Designing a minibinder against a DjlA N-terminal domain-containing protein

The target is a co-chaperone DjlA N-terminal domain-containing protein from Myxococcia.

Target sequence: MINIRRATIFRLRDRLKETGARPSIVVASGDSVLARAGILPPEEAAAVQSIEPVLEMMFLMMAADGTLSEEERVVIRGAVRELTEGFVRSATINAMLTGYEEHLARDGQEARLDSIVATLGDDAPGAESAFILAAAVAFADEKIEDAENELLDTFAEKAGISEERANQLLDELEQDWKTES

Starting binder sequence: QSEKVERAVNILIKELRESGFFDGGGGGIFFDILFVLALVFFLIKSERRRRRREEREEEEEEEQ

Predicted complex (target, then binder):
Amino acid sequence: MINIRRATIFRLRDRLKETGARPSIVVASGDSVLARAGILPPEEAAAVQSIEPVLEMMFLMMAADGTLSEEERVVIRGAVRELTEGFVRSATINAMLTGYEEHLARDGQEARLDSIVATLGDDAPGAESAFILAAAVAFADEKIEDAENELLDTFAEKAGISEERANQLLDELEQDWKTES
Amino acid sequence: QSEKVERAVNILIKELRESGFFDGGGGGIFFDILFVLALVFFLIKSERRRRRREEREEEEEEEQ
Repeated sequence: MINIRRATIFRLRDRLKETGARPSIVVASGDSVLARAGILPPEEAAAVQSIEPVLEMMFLMMAADGTLSEEERVVIRGAVRELTEGFVRSATINAMLTGYEEHLARDGQEARLDSIVATLGDDAPGAESAFILAAAVAFADEKIEDAENELLDTFAEKAGISEERANQLLDELEQDWKTES
Repeated sequence: QSEKVERAVNILIKELRESGFFDGGGGGIFFDILFVLALVFFLIKSERRRRRREEREEEEEEEQ
């Protein structure tokens, strides 16, 4: 049974809008995971480029808990296909996830965090949105585990989110989830 | 089983669409994609947690 209520989802969306979150698009090097998807229609490319650094951050949260299984990848691909009615193809998302897995294995977690922060640049609202969404993923375990907490702390440090601000964001997110249970 | 999670995700997407979540327009389709993906990852981790509890309970029963 799903325990996520509509009100909690709308509150998360509203909180992210309050941060002024607008994903920044930085023209990436030729090492972008999007290159694995081949030539993309311009509209699809724009969509996935704007979500890329935040999606990688959420991927790293999942990877800290365990390797993404094929069954889990099917769920992710199906959700994106259903949400976008095929606008963002399943093959594109699969290429991005495969690319994130390969880059993590090649470079290690810290290097991938550096890459995410570099892509976000000085976009403080974008960095906070990435932090909030990654933390929301972590809350599925009732409690943020040590590995997930270390990942969030390291991201905040690299992205210039103060310890006080990061704790405030986590407290507000926890309050939203707890109130809805 | 992945079929339960897939059904939950599809139901969630349909409920969000019917509730006007995507009609707000403020963040555009990009924010909608990010929100849905965060929720999907949340559900996947919740299923991982449920499986780990079941494994732990089975180990306790075997130790008796």

All structures and outcomes described here are computational predictions, not measurements.

The first round mutates the binder's second helix with Leu37→Lys/Lys45→Arg. Leu37 packs against the target's Leu55 and Val80, while Lys45 forms salt bridges with its Asp65, Asp141 and Glu148. Predicted target engagement falls sharply relative to the starting design, which is retained. The variant cannot be placed reliably. Burying a charge at position 37 is a plausible cause, but the two mutations cannot be separated.

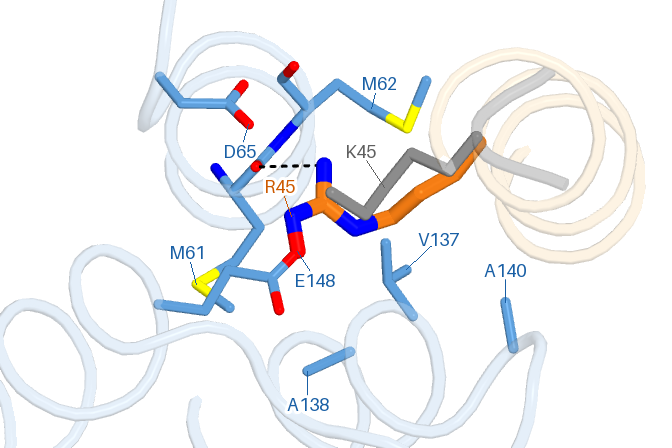
Lys45→Arg near the target's Asp65 and Glu148, with the old side chain gray, the new one orange and target residues blue. Each close-up shows one of several predicted models, with close polar atoms joined by dashes; the text follows the consensus of the predictions, so the two can differ.

Next comes Phe21→Asp/Ala38→Met. The binder's loop residue Phe21 rests on the target's Ile9, Phe10 and Arg13, and Ala38, in the second helix, touches target Leu133. The pair is predicted to hurt binding and is dropped. Again the pose is uncertain, so lost aromatic packing and crowding at position 38 are only possibilities.

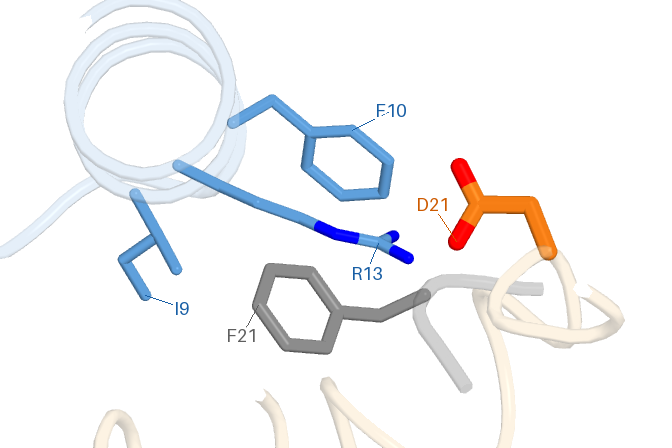
Phe21→Asp, laid onto the earlier design's pose, beside the target's Ile9, Phe10 and Arg13.

Phe42→Ala removes a second-helix ring that contacts the target's Ile4, Phe139, Ala140 and Trp177. This variant is expected to bind far more tightly and becomes the best design so far. Alanine only grazes target Ala136, Val137 and Ala140, but the binder's first helix gains contacts with target Arg6, Phe10 and Glu85. The ring may have kept the binder from seating well, despite everything it touched.

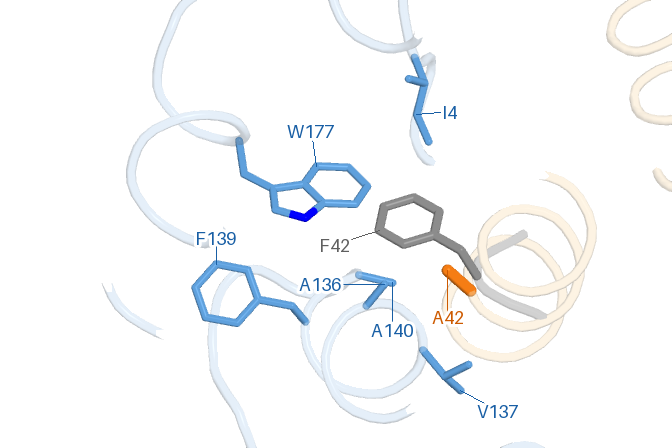
Phe42→Ala among the target's Ile4, Val137, Phe139, Ala140 and Trp177.

Phe41→Leu/Leu43→Met alters the neighbors on either side. Phe41 sits against the target's Met58, Met62, Ile76 and Val137, while Leu43 brushes the target's N-terminus. Predicted engagement improves, and both mutations are carried forward. Leucine keeps the same partners, methionine remains peripheral, and binder Lys45 gains a salt bridge to target Asp65 and a hydrogen bond to the Met61 backbone. Less bulk may let the helix settle, though neither mutation can be credited alone.

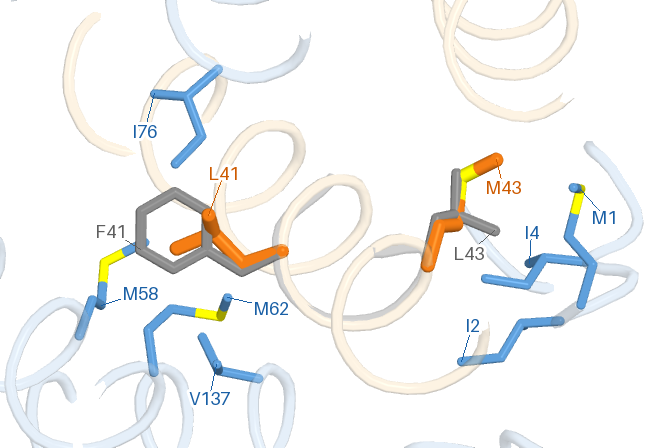
Phe41→Leu/Leu43→Met with the target's Met1, Ile2, Met58, Met62, Ile76 and Val137.

Consider Leu37→Met, where the leucine now rests on target Met58. It makes little difference to predicted binding and is not adopted. Methionine also reaches the target's Ile76, Ala79, Val80 and Leu83, suggesting that either hydrophobic side chain serves this patch adequately.

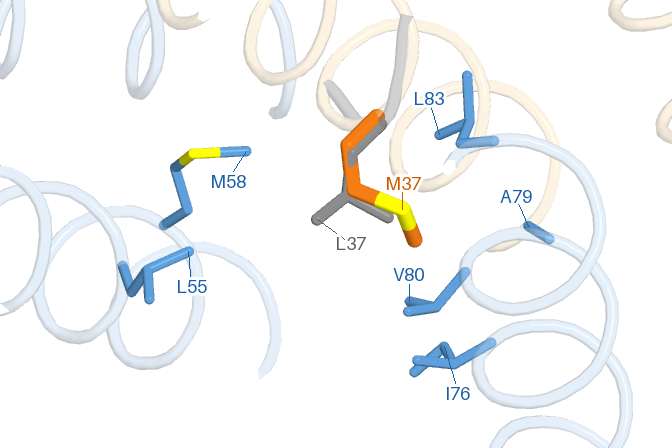
Leu37→Met with the target's Met58, Ile76, Ala79, Val80 and Leu83.

Ser46→Leu replaces a second-helix serine that touches the target's Ile2 and Ala140 and hydrogen-bonds to its Asp141. The variant is expected to bind about as well as the best design so far, so serine stays. Leucine packs against the same residues without the hydrogen bond, while binder Arg49 gains a salt bridge to target Asp141. Gains and losses may cancel.

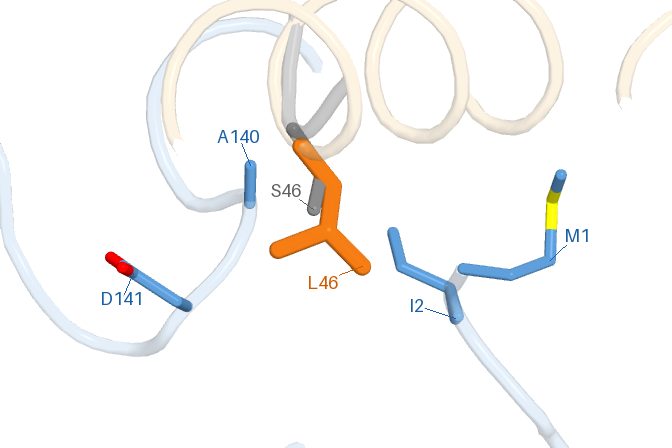
Ser46→Leu beside the target's Ile2, Ala140 and Asp141.

Phe21→Glu changes the loop ring lying on the target's Ile9, Phe10 and Arg13. Predicted engagement is greatly reduced, and the mutation is discarded. Glutamate forms a salt bridge with target Arg13 but loses Ile9. An exposed charge pair apparently cannot replace a ring covering hydrophobic surface.

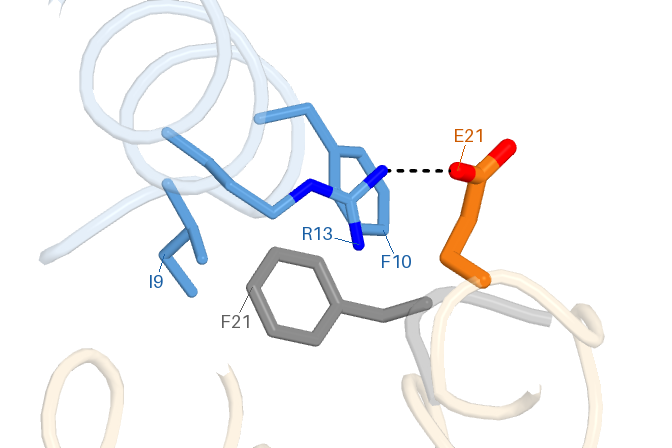
Phe21→Glu against the target's Ile9, Phe10 and Arg13.

Phe21→Leu/Ala38→Pro changes that same ring along with an alanine that lightly touches the target's Met58, Leu133, Ala136 and Val137. The pair is predicted to hurt binding badly and is set aside. Leucine keeps the ring's packing partners and proline meets target Met58 and Leu133, but binder Asp32 loses its salt bridges to target Arg13 and Lys17. Proline may distort the helix, although leucine could share the blame.

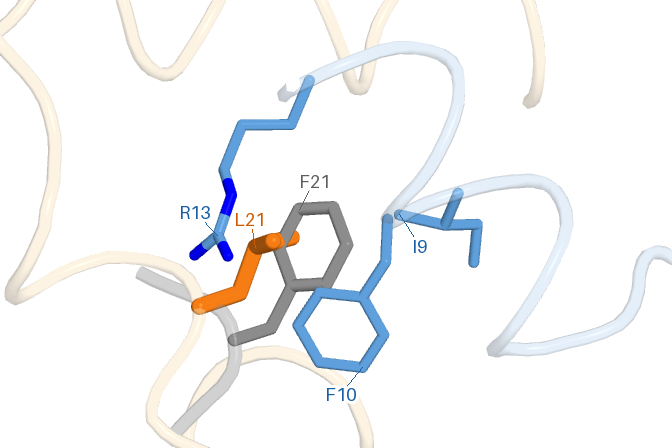
Phe21→Leu against the target's Ile9, Phe10 and Arg13.

Ala38→Val enlarges that lightly touching alanine on its own. The variant is expected to bind far less tightly, so alanine stays. Valine packs against the target's Leu133 and Ala136, while binder Phe31 loses target Leu16 and Leu133. There seems to be little spare room here, so added bulk may displace other contacts.

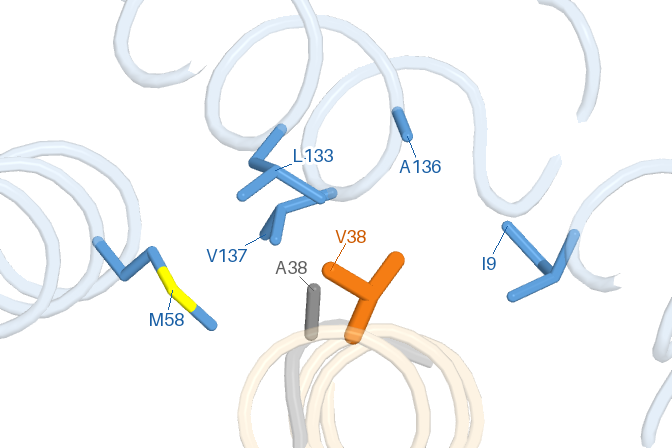
Ala38→Val near the target's Met58, Leu133, Ala136 and Val137.

Arg51→Glu reverses a charge late in the second helix, where arginine pairs with target Glu71. Predicted engagement is comparable to the best design so far, which stands. Glutamate finds no lasting partner, suggesting that this salt bridge contributes little.

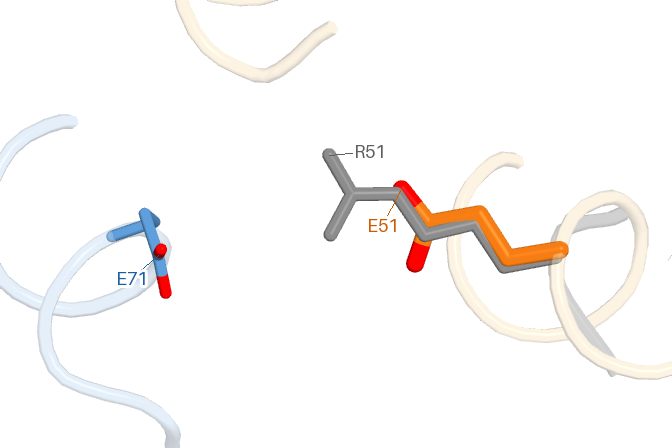
Arg51→Glu near the target's Glu71.

Now take Leu12→Met/Arg17→Gln, in the first helix. Binder Leu12 grazes target Ile9, while Arg17 hydrogen-bonds to the target's Glu82 backbone and pairs with its Glu85. Predicted binding hardly changes, and neither mutation is kept. Methionine packs against Ile9, and glutamine preserves the backbone hydrogen bond without the salt bridge. Either the charge is dispensable or the added packing offsets its loss.

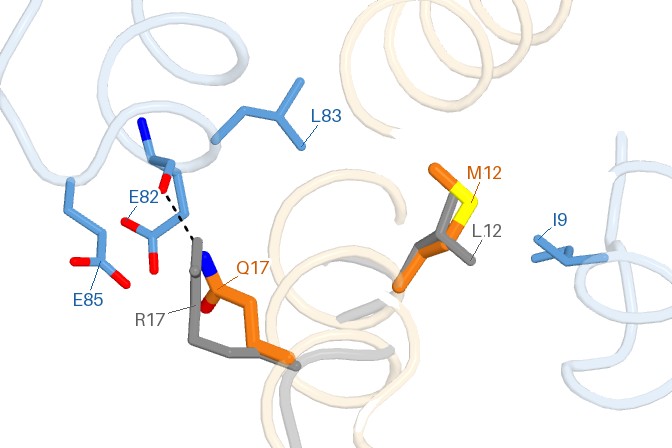
Leu12→Met/Arg17→Gln with the target's Ile9, Glu82 and Glu85.

Ser2→Met/Ser19→Ala changes both ends of the first helix. Ser2 touches target Glu71, while Ser19 hydrogen-bonds to target Arg6 and touches Phe10. The variant is expected to bind more tightly and becomes the best design so far. Methionine extends across the target's Glu71, Glu72 and Val75, and alanine packs against its Arg6 and Phe10. Extra nonpolar contact may explain the gain, though each mutation's share is unknown.

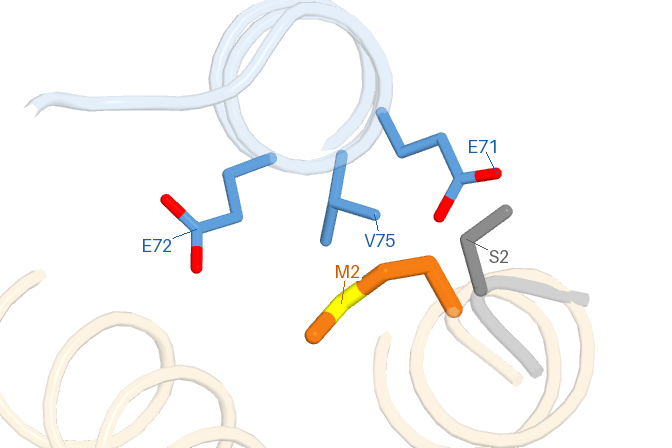
Ser2→Met beside the target's Glu71, Glu72 and Val75.

Leu34→Tyr changes a second-helix residue nestled against the target's Ile51, Leu55 and Leu133. Predicted engagement drops steeply, and leucine is retained. Tyrosine hydrogen-bonds to target Glu44 and reaches Val88, Ile93 and Met96, but leaves Leu133, while binder Phe30 loses target Ala47 and Ile51. The longer ring probably disturbs the surrounding fit.

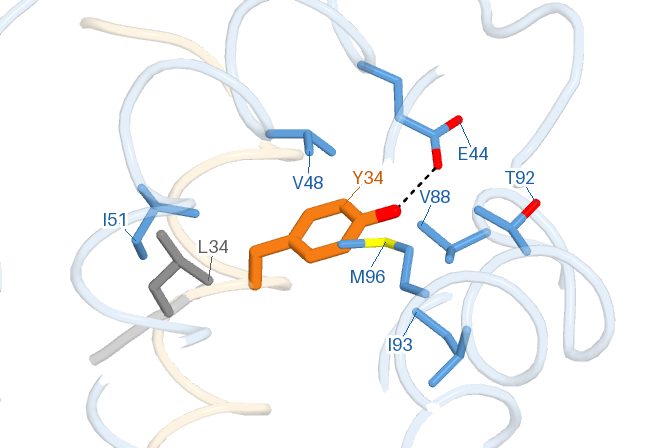
Leu34→Tyr among the target's Glu44, Val48, Ile51, Val88, Ile93 and Met96.

Next is Ala38→Phe/Ser46→Asn. Ala38 sits close to target Leu133 and its neighbors, while Ser46 hydrogen-bonds to the target's Met1 backbone and Asp141. The pair is predicted to weaken binding greatly and is dropped. Phenylalanine presses against the alanine's partners and target Leu12, asparagine bonds to the target's Met1 and Ala140 backbones, and the first helix loses contacts with target Phe10 and Glu85. Crowding at position 38 would fit the valine result, but asparagine may contribute.

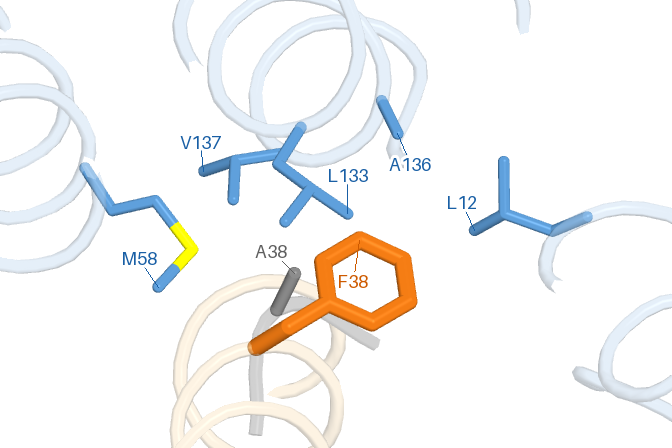
Ala38→Phe among the target's Leu12, Met58, Leu133, Ala136 and Val137.

In Leu16→Ser/Gly28→Ala, the binder's first-helix Leu16 packs against the target's Arg6, Ile9 and Phe10, while the backbone of second-helix Gly28 hydrogen-bonds to target Lys17. The variant is expected to bind far less tightly and is not kept. Serine only skims Ile9, and alanine loses the hydrogen bond. Either loss could be responsible.

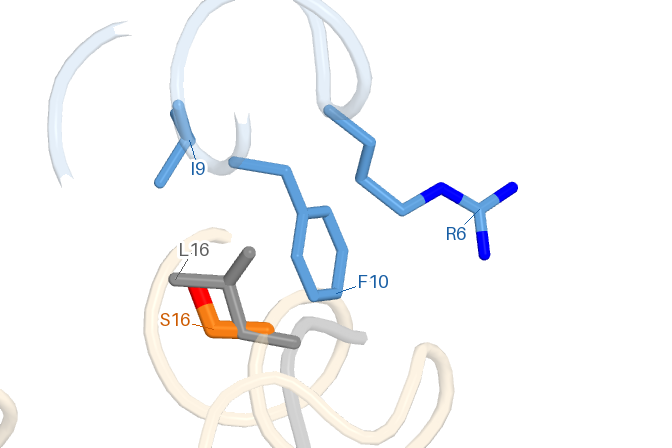
Leu16→Ser beside the target's Arg6, Ile9 and Phe10.

Leu16→Phe places a ring on that same target patch of Arg6, Ile9 and Phe10. Predicted engagement is reduced, so leucine stays. Phenylalanine keeps those partners, while binder Ala19 loses target Phe10. Leucine's shape may fit better, but the contacts offer no firm explanation.

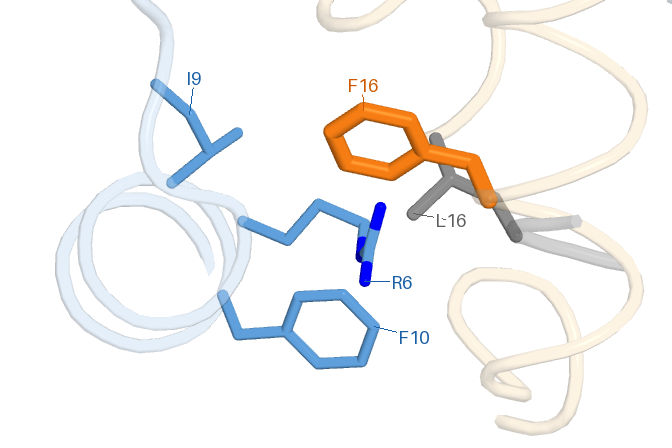
Leu16→Phe beside the target's Arg6, Ile9 and Phe10.

Glu6→Trp/Phe22→His changes a first-helix glutamate that brushes the target's Val74 and Val75, and a loop ring resting on its Leu83. The pair is predicted to hurt binding severely and is discarded. Tryptophan lies against target Gly78 and Ala79, histidine scarcely reaches Leu83, and binder Ile13, Leu16 and Arg17 each lose contact with a target partner. Tryptophan may shift the helix, or histidine may be too polar for its patch.

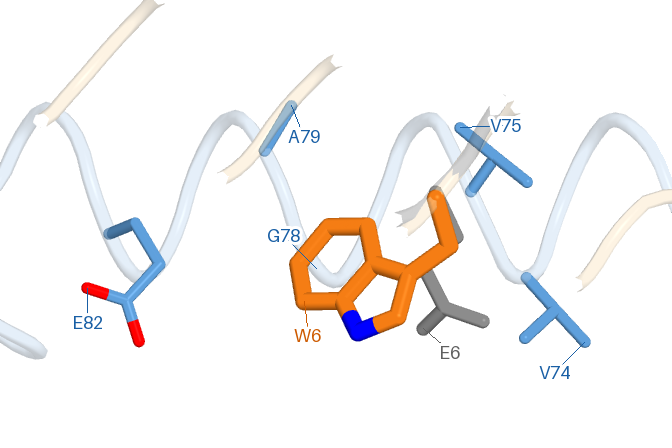
Glu6→Trp near the target's Val74, Val75, Gly78, Ala79 and Glu82.

The best design overall carries Ser2→Met/Ser19→Ala/Phe41→Leu/Phe42→Ala/Leu43→Met. It has a confidently modelled interface and is predicted to bind far better than the starting design.

Final binder sequence: QMEKVERAVNILIKELREAGFFDGGGGGIFFDILFVLALVLAMIKSERRRRRREEREEEEEEEQ

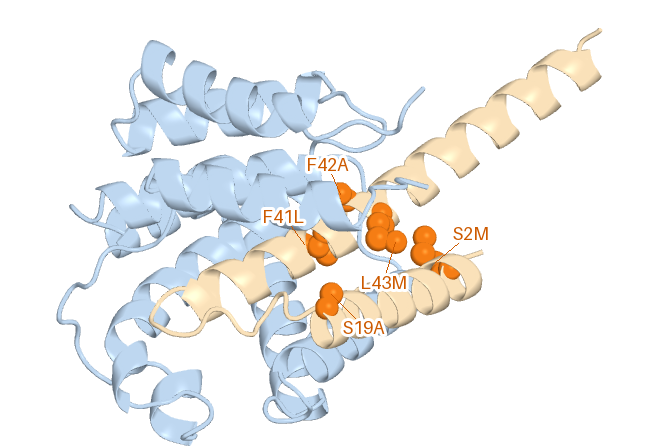
The final complex, with the target pale blue, the binder pale orange and side chains that differ from the start shown as orange spheres.

For this target, the predictions favor a hydrophobic second helix with carefully sized side chains. On the binder, that means leucine at 34, leucine or methionine at 37, and alanine at 38 and 42, which face the target's Ala136 and Val137. Leucine at 41, introduced with methionine at 43, suits the pocket around target Met58 and Met62. Binder Leu16 and Phe21 cover the target's Ile9 and Phe10, and Met2 and Ala19 are favored as a pair. Binder Lys45, Arg48 and Arg52 meet the acidic patch around target Asp65, though their individual value is untested, while positions 46 and 51 tolerate the changes tried.

The predictions disfavor added bulk at 16, 34 and 38, a phenylalanine at 42, and an acidic residue at 21. Above all, they favor side chains that let the whole binder seat well, even when a larger one would touch more of the target.